Antibody recognition of a cyclophilin TM1367-like domain

The target was a cyclophilin TM1367-like domain-containing protein from an unclassified Desulfotomaculum: MKIIIESGASSWQATINQTPTGQLIFEALPFKCTANRWGKEIYFIIPVAADLEPGSTNVVSKGDLGYWPTGNAFCIFFGATPISEGNKIVAASAVNIFGSIAGDLESLDQVADGDEIYVKKA

The starting binder was an antibody Fv: VH: QVQLVESGGGVVQPGRSLRLSCAASGFTFSKYSMHWVRQTPDRGLEWVAIIMHDGIITFYADSVKGRFTISRDNYKNTLYLQMNSLRAEDTAVYFCARDLIAIFPSGYLDYWGQGTLVTVSS VL: DIQMTQSPSTLSASVGDRVTITCRASQSINNQLAWYQQKPGKAPKLLIYKASKLETGVPSRFSGSGSGTEFTLTISGLQPDDFVTYYCLQTGDHFTFGQGTKVEIK

Backbone model:
């Protein structure tokens, strides 16, 4: 399932997987949200509720899309968070990995705390 | 009124241990990530450790890894720092501080205690 | 690891002056920077977060700007209580304070 993430004049394509979380998020699109930064992570609150799934993890990969149930947060991991060490990317809590973002991950760094984020079906 | 009150500082010999406490009131303690920050007698501020609101994930400055343990008791509204194998360079005023955003860590520290002095000398 | 260079270390000024304090990060941190004020014998006080957002209750003579690697705190119209020490804090890659800037009366 393909989606587009937009902020300002920039856009990124992503793929949502077939997990229960992925399906719930895709069906609830579009979202208009305010970005938060935590190192090389962008997150925002979405109107989707889901429980942690088997295979949830707090050590993630560059480009992962994660969902954090406690915060109802859509998370975009594009590099080290403030609590990451070495080559690991460490989230603040376990997340459901529900997709991946494609393209130039480094350009996500232009998204600042407080910027608008728009997420829609491709 | 948000209040943070540190205690447990004192004079100790190198190699010994101390446990600092930070009593929190005036906010829902269990919803906020908490930090320890220290200030040396002759200069500036050094971040020491973070613990997430639920107490599960922690992270430490390299200078204290393996020697210090941050913990919290959300029923007693108390933050702790267990300091083992103390060194002369650990001599500082230790502050506890609240992370600005409930649930989500941000690293911005909006409320601080008054500090407690730890002196490590022979 | 990000290195933070805060300058100047000491700044002499008079009441009513406009002063600027600079922090430089060794790598881009976007807007993930805070400014703190510390009076002698007191805890630091949050002035500015997200590089430019004024904390509630902080006077409007304080302002912050910058993004990426270079950040400034500006104090327009220094008051007697402003002759204290200022620190930046980066939160983009771990957590690092600048070395501090002491603002002294000329």
């Amino acid at each position: 399932m393909k989606i587009i993430i937009e902020s300002g004049a920039s856009s990124w394509q992503a793929t949502i997987n077939q997990t229960p979380t992925g399906q719930l998020i895709f069906e609830a699109l579009p979202f208009k949200c305010t970005a938060n930064r935590w190192g090389k992570e962008i997150y925002f609150i979405i109107p989707v509720a889901a429980d942690l799934e088997p295979g949830s993890t707090n050590v993630v990969s560059k480009g992962d899309l994660g969902y954090w149930p406690t915060g109802n947060a859509f998370c975009i991991f594009f590099g080290a968070t403030p609590i990451s060490e070495g080559n690991k990317i460490v989230a603040a809590s376990a997340v459901n990995i529900f997709g991946s973002i494609a393209g130039d991950l480094e350009s996500l760094d232009q998204v600042a705390d407080g910027d608008e984020i728009y997420v829609k079906k491709a | 009124q948000v209040q943070l009150v540190e205690s447990g500082g004192g004079v100790v010999q190198p190699g010994r241990s101390l446990r600092l406490s930070c009593a929190a009131s005036g906010f829902t303690f269990s919803k906020y990530s908490m930090h320890w920050v220290r200030q040396t007698p002759d200069r500036g501020l050094e971040w020491v450790a973070i613990i997430m609101h639920d107490g599960i994930i922690t992270f430490y400055a390299d200078s204290v890894k393996g020697r210090f343990t941050i913990s919290r008791d959300n029923y007693k509204n108390t933050l702790y720092l267990q300091m083992n194998s103390l060194r002369a360079e650990d001599t500082a005023v230790y502050f506890c501080a609240r992370d600005l955003i409930a649930i989500f860590p941000s690293g911005y520290l909006d409320y601080w205690g008054q500090g407690t002095l730890v002196t490590v000398s022979s | 690891d990000i290195q933070m260079t805060q300058s100047p270390s000491t700044l002499s000024a008079s009441v009513g002056d406009r002063v600027t304090i600079t922090c430089r990060a060794s790598q881009s941190i976007n807007n993930q920077l805070a400014w703190y004020q510390q009076k002698p014998g007191k805890a630091p006080k949050l002035l500015i977060y997200k590089a430019s957002k004024l904390e509630t209750g902080v006077p409007s003579r304080f302002s912050g700007s910058g993004s990426g690697t270079e950040f400034t705190l500006t104090i327009s119209g220094l008051q007697p209580d402003d002759f204290v020490t200022y620190y930046c804090l980066q939160t983009g890659d771990h957590f690092t304070f600048g070395q501090g800037t002491k603002v002294e009366i000329k």

The site included a hydrophobic group of strand residues (Trp38, Tyr43, Ile45, Trp68 and Ala73), loop segments around Pro82 and Ala92, and the acidic Asp109 and Asp113. The heavy chain covered the hydrophobic group and Ala92, while the light chain met Gly39, Pro82 and the aspartates. Binder residues carry the prefix H: or L:, target residues carry none, and numbering is sequential along each chain.

All structures and effects described here were computed, and none was measured. Each trial was made on the parent sequence, the best design up to that point, and compared with it.

1. H:Ile50 was changed to Tyr and H:Ile103 to Pro. The first had grazed Ile83, and the second, in CDR-H3, had packed against Trp68. In silico, the pair lowered affinity sharply and was dropped. No reliable bound structure emerged. Tyrosine may have crowded the interface or proline distorted the loop, but the effects could not be separated.

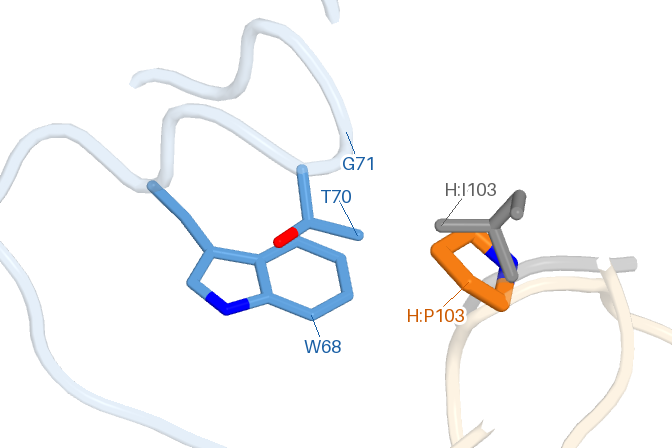
H:Ile103 to Pro near Trp68, Thr70 and Gly71, with the old side chain gray, the new one orange and target residues blue. Each close-up shows one of several predicted models, with close polar atoms joined by dashes; the text goes by what most predictions agree on, which may be fewer bonds.

2. H:His53 was changed to Phe and H:Ile103 to Leu. The histidine, in CDR-H2, had lain lightly against Trp68 and Thr70, and the isoleucine against Trp68. Per the run's predictions, the edits boosted binding, and both entered the parent sequence. H:Phe53 packed against Trp68 and Thr70, while H:Leu103 kept the tryptophan contact. A nonpolar ring plausibly suited this surface better than imidazole, although neither edit was tested alone.

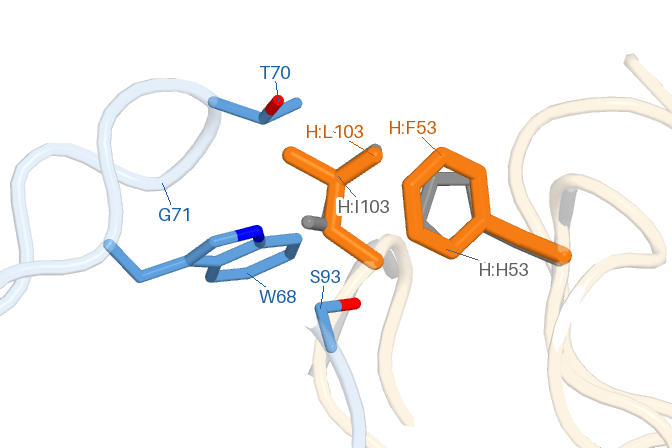
H:Ile103 to Leu and H:His53 to Phe near Trp68, Thr70, Gly71 and Ser93.

3. L:His94, a CDR-L3 residue hydrogen bonded to the backbone of Pro82, was changed to Leu. With leucine in place, the modelled binder fell far below the parent sequence, which was retained. The new residue hardly reached Pro82, and H:Pro105 lost its backbone hydrogen bond to Trp38, although H:Phe59 gained contact with Ser84. The exposed backbone of this target loop probably needed a polar partner, which a leucine side chain cannot be.

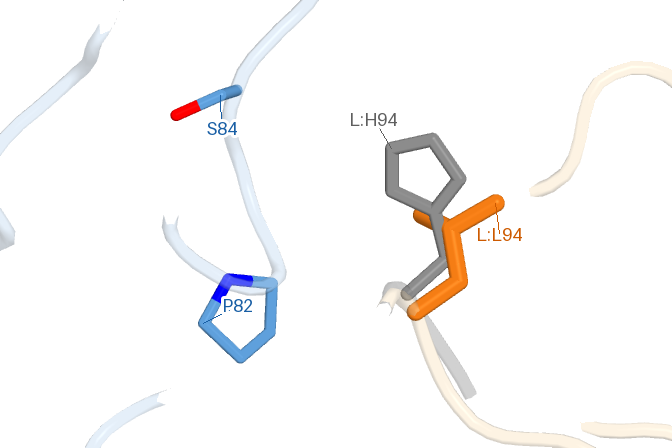
L:His94 to Leu beside Pro82 and Ser84.

4. H:Ile57 was changed to Ser, H:Phe104 to Val and L:His94 to Leu. The isoleucine had touched Asn58, Ala92 and Ser93, and the histidine had bonded to Pro82. The phenylalanine had rested among Tyr43, Ile45, Trp68, Gly71 and Ala73. In silico, the combination greatly reduced affinity and was discarded. No dependable complex was obtained. L:Leu94 had already been costly alone, so any penalty from shrinking the two heavy-chain residues remained uncertain.

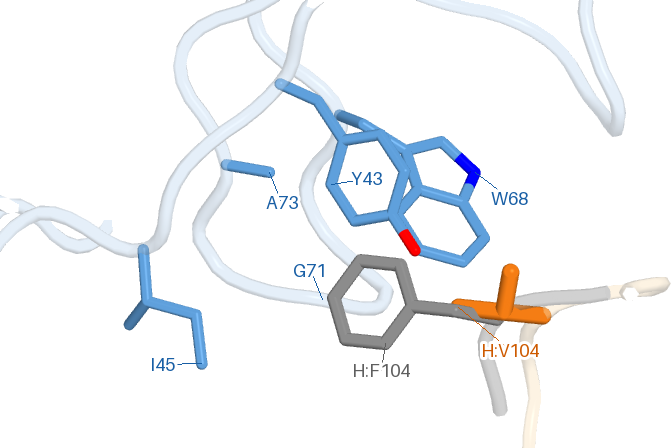
H:Phe104 to Val among Tyr43, Ile45, Trp68, Gly71 and Ala73.

5. H:Met52 was changed to Leu and L:Gln32 to Glu. The methionine had packed against Trp38, Ile83 and Ala92, while the glutamine had touched Arg37 and bonded to the Gly39 backbone. Predicted binding appeared essentially unchanged, and the parent sequence stood. H:Leu52 lost Trp38, whereas L:Glu32 exchanged Arg37 for Trp38 and kept its hydrogen bond. Nearby, H:Phe104 gained contacts and H:Phe53 lost Trp68. These shifts may have balanced out.

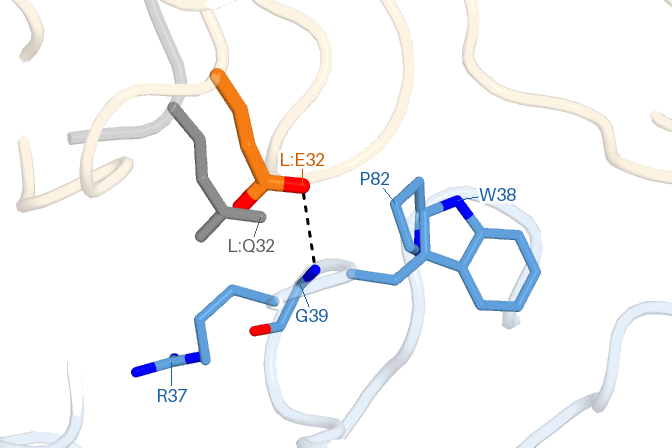
L:Gln32 to Glu near Arg37, Trp38, Gly39 and Pro82.

6. H:Phe59 was changed to Leu, H:Leu103 to Phe and H:Phe104 to Met. The old residues had touched, respectively, Ile83 and Glu85, Trp68, and the cluster around Tyr43. With all three edits in place, the binder roughly matched the parent sequence in the model and did not replace it. H:Leu59 kept both partners, and H:Phe103 added Thr70. H:Met104 held Tyr43 and Trp68 but traded Ile45, Gly71 and Ala73 for Trp38 and Ala92. The hydrophobic surface seemed able to accommodate this joint repacking.

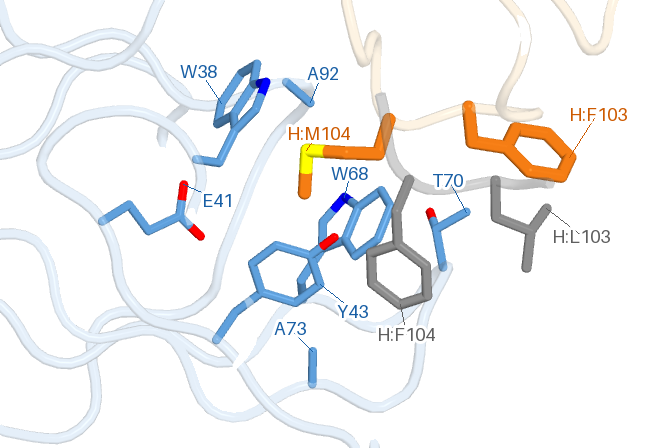
H:Phe104 to Met and H:Leu103 to Phe near Trp38, Tyr43, Trp68, Thr70 and Ala92.

7. H:Ile57, which had packed from CDR-H2 against Asn58, Ala92 and Ser93, was changed to Val. In silico, the edit raised affinity, and it joined the parent sequence. Valine touched only Ala92. L:His94 gained a hydrogen bond to the Ser84 backbone, while H:Met52 lost Trp38 and L:Asn30 lost Asp109 and Ala112. Removing one methylene may have let the binder settle differently, but the contacts did not clearly explain the gain.

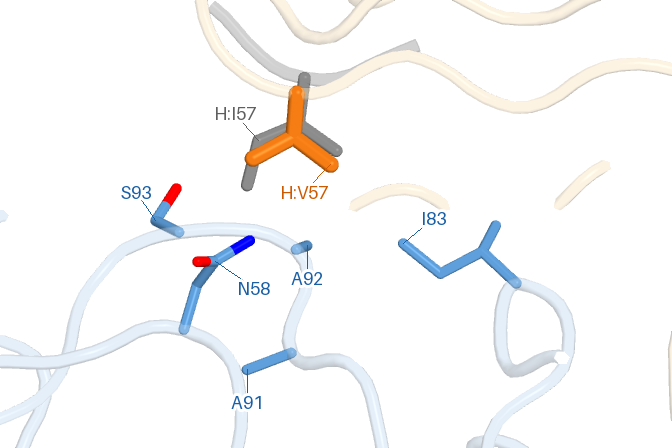
H:Ile57 to Val near Asn58, Ile83, Ala92 and Ser93.

8. H:Pro105 was changed to Ser and L:Asp93 to Asn. The proline had packed against Trp38 and Ala92 and made a backbone hydrogen bond to Trp38. The aspartate had only brushed Pro82. Per the run's predictions, the pair severely compromised binding, and it was set aside. H:Ser105 kept both interactions with Trp38 but lost Ala92, while L:Asn93 remained marginal. Loss of the rigid, nonpolar proline ring was the likelier cause, though it was not isolated.

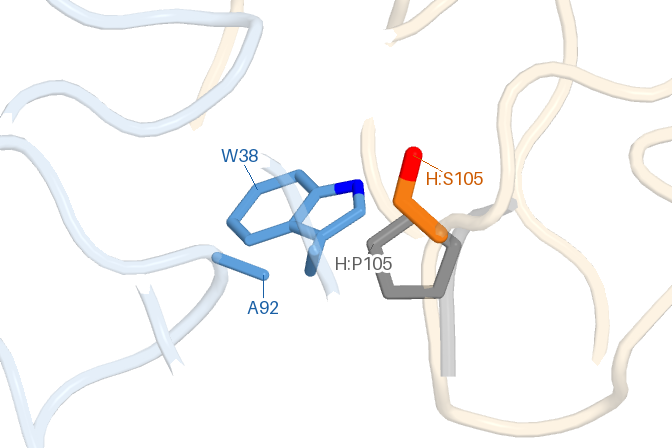
H:Pro105 to Ser beside Trp38 and Ala92.

9. H:Phe59, which had lain against Ile83 and Glu85, was changed to Trp, and H:Pro105, the partner of Trp38 and Ala92, to Ile. With these edits in place, the binder was predicted to perform far worse than the parent sequence, and neither was kept. Its position on the target could not be established. Either larger side chain might have caused crowding, and CDR-H3 had again lost the constraint of proline.

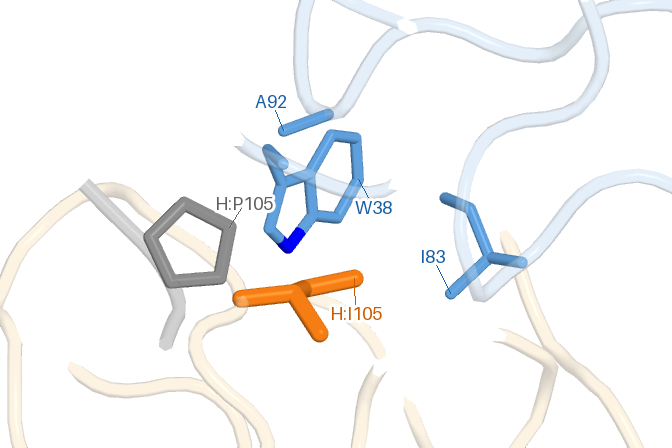
H:Pro105 to Ile near Trp38, Ile83 and Ala92.

10. H:Phe104, then in contact with Tyr43, Trp68, Gly71 and Ala73, was changed to Met. In silico, this edit lowered affinity, so phenylalanine stayed. Methionine retained every partner except Ala73. A flat, rigid ring probably fitted between the target's aromatic residues better than a flexible chain did. In trial 6, the accompanying edits or the different parent sequence may have masked this cost.

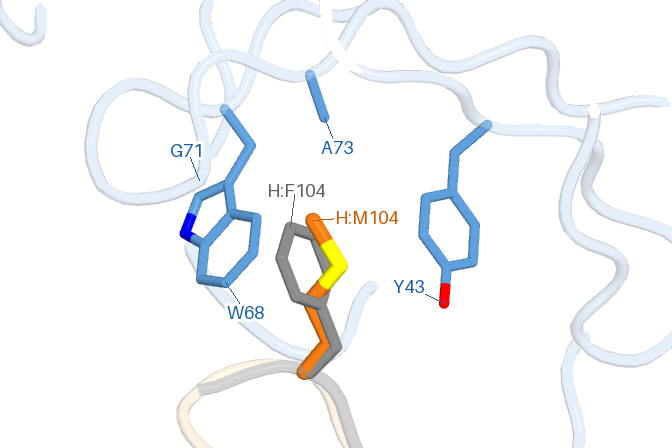
H:Phe104 to Met among Tyr43, Trp68, Gly71 and Ala73.

11. H:Val57 was changed to Ile, L:Asn31 to Thr and L:Gly92 to Tyr. The valine had touched Ala92 and the asparagine Asp113, while the glycine had skimmed Gly39 and Pro82. The computed effect on binding appeared neutral, and the parent sequence was unchanged. H:Ile57 regained Asn58 and Ser93, and L:Thr31 drew back from Asp113. L:Tyr92 packed against Gly39 and Lys40 and hydrogen bonded to Asp109. Its contacts may have offset the reversal of trial 7.

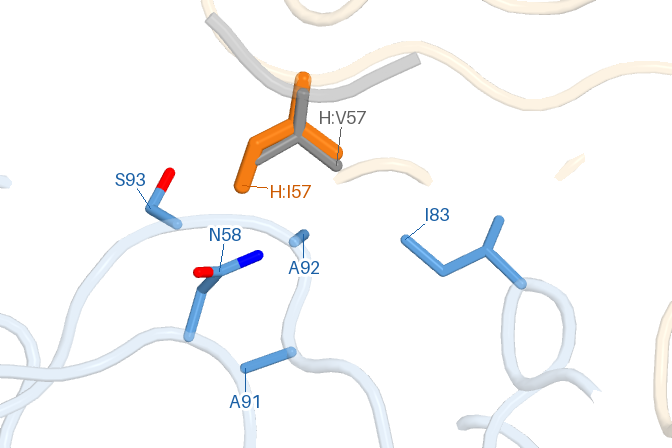
H:Val57 to Ile near Asn58, Ile83, Ala92 and Ser93.

12. H:Asp54, a CDR-H2 residue in faint contact with Ser93, was changed to His. With histidine in place, the modelled binder underperformed the parent sequence, and the edit was rejected. H:His54 hydrogen bonded to Ser93 and the Ala92 backbone, and L:Asn30 and L:Gln32 gained contacts. However, H:Leu103 lost Thr70, L:His94 lost its bond to Ser84 and L:Phe95 lost Ile83. The new bonds may have come at the expense of a better overall fit.

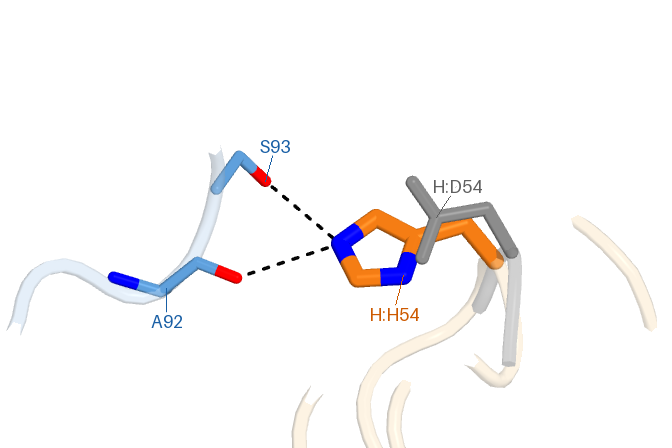
H:Asp54 to His beside Ala92 and Ser93.

13. In CDR-H3, H:Leu103 was changed to Ile, H:Phe104 to Met and H:Pro105 to Val. The leucine had covered Trp68 and Thr70, the phenylalanine the Tyr43 cluster, and the proline Trp38 and Ala92. In silico, affinity dropped steeply, and the edits were abandoned. H:Ile103 kept its partners, H:Met104 exchanged Gly71 and Ala73 for Ile45, and H:Val105 lost Ala92. The drop exceeded that for methionine alone, consistent with a further cost of replacing proline, although H:Ile103 may have contributed.

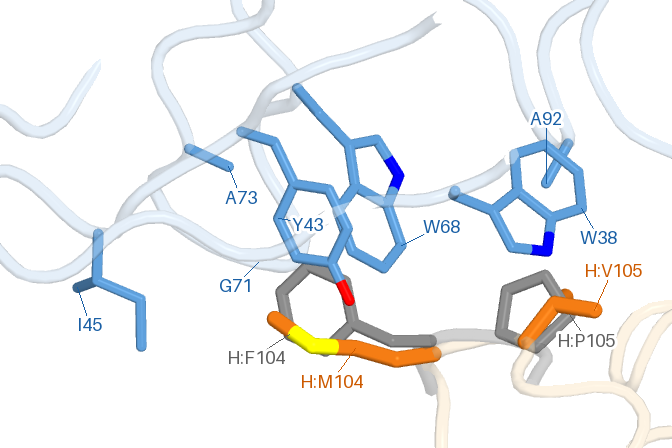
H:Phe104 to Met and H:Pro105 to Val near Trp38, Tyr43, Trp68 and Ala92.

14. L:Lys50, which had packed against Asp113 from CDR-L2 and formed a salt bridge with it, was changed to Leu. Per the run's predictions, the edit weakened binding, and lysine was retained. Leucine still touched Asp113 but could not pair with its charge, which was the likely cause. L:His94 also moved its hydrogen bond from Ser84 to Pro82, and contacts regained by H:Met52 and L:Asn30 apparently did not compensate.

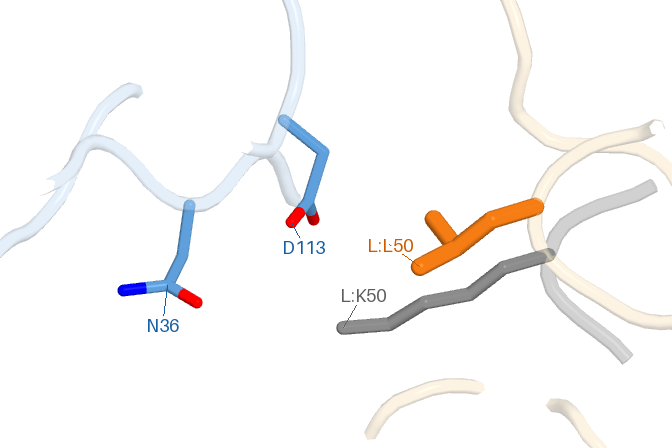
L:Lys50 to Leu near Asn36 and Asp113.

15. H:Ile56 was changed to Ala, L:Gly92 to Tyr and L:Asp93 to Tyr. The isoleucine had made no lasting target contact. The glycine had grazed Gly39 and Pro82, and the aspartate Pro82. With these edits in place, the modelled binder outperformed the parent sequence and succeeded it. L:Tyr92 packed against Gly39, and L:Tyr93 against Ala80 and Ser84. H:Ala56 remained out of contact, and H:Met52 lost Ile83. The rings probably covered loop surface that the smaller residues had left open, but no edit could be credited individually.

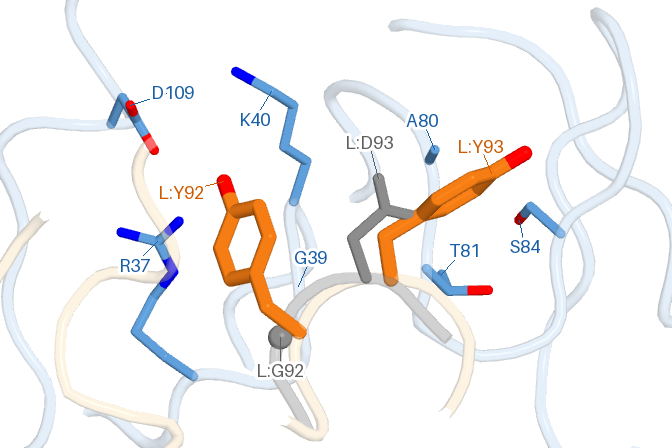
L:Gly92 to Tyr and L:Asp93 to Tyr near Gly39, Lys40, Ala80, Ser84 and Asp109.

The best design came from trial 15 and carried H:Phe53, H:Ala56, H:Val57, H:Leu103, L:Tyr92 and L:Tyr93. It was predicted to bind far better than the starting Fv, through a confidently modelled interface.

Its sequence was: VH: QVQLVESGGGVVQPGRSLRLSCAASGFTFSKYSMHWVRQTPDRGLEWVAIIMFDGAVTFYADSVKGRFTISRDNYKNTLYLQMNSLRAEDTAVYFCARDLIALFPSGYLDYWGQGTLVTVSS VL: DIQMTQSPSTLSASVGDRVTITCRASQSINNQLAWYQQKPGKAPKLLIYKASKLETGVPSRFSGSGSGTEFTLTISGLQPDDFVTYYCLQTYYHFTFGQGTKVEIK

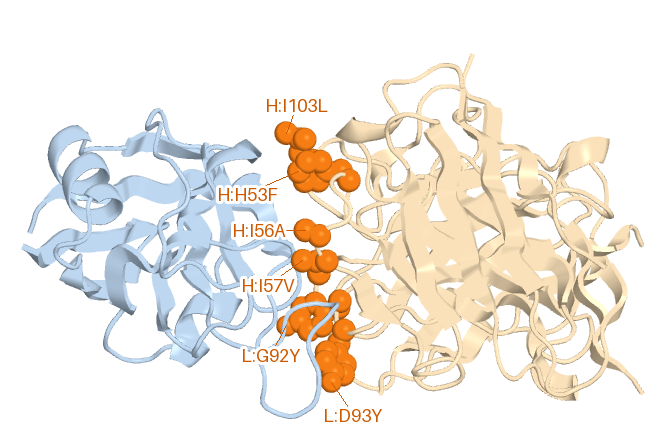
The final complex, with the target pale blue, the binder pale orange and side chains that differ from the start as orange spheres.

The predictions favored a hydrophobic center, with an aromatic H:Phe104 against Tyr43 and Trp68 and with H:Pro105 against Trp38 and Ala92. Beside it, they favored the nonpolar pair H:Phe53 and H:Leu103 over Trp68 and Thr70, and the compact H:Val57 at Ala92. In the light chain, they favored hydrogen bonding from L:His94 to the backbone of Pro82 and Ser84, and a positive charge at L:Lys50 opposite Asp113. Tyrosines at L:92 and L:93, covering Gly39, Ala80 and Ser84, were favored as part of a combined change.

The clearest substitutions to avoid, in the models, were leucine at L:94 or L:50, histidine at H:54 and methionine alone at H:104. Every design lacking H:Pro105 also fared far worse, though each carried other edits. Preserving the central fit and these polar anchors appeared to matter more to predicted binding than simply adding contacts.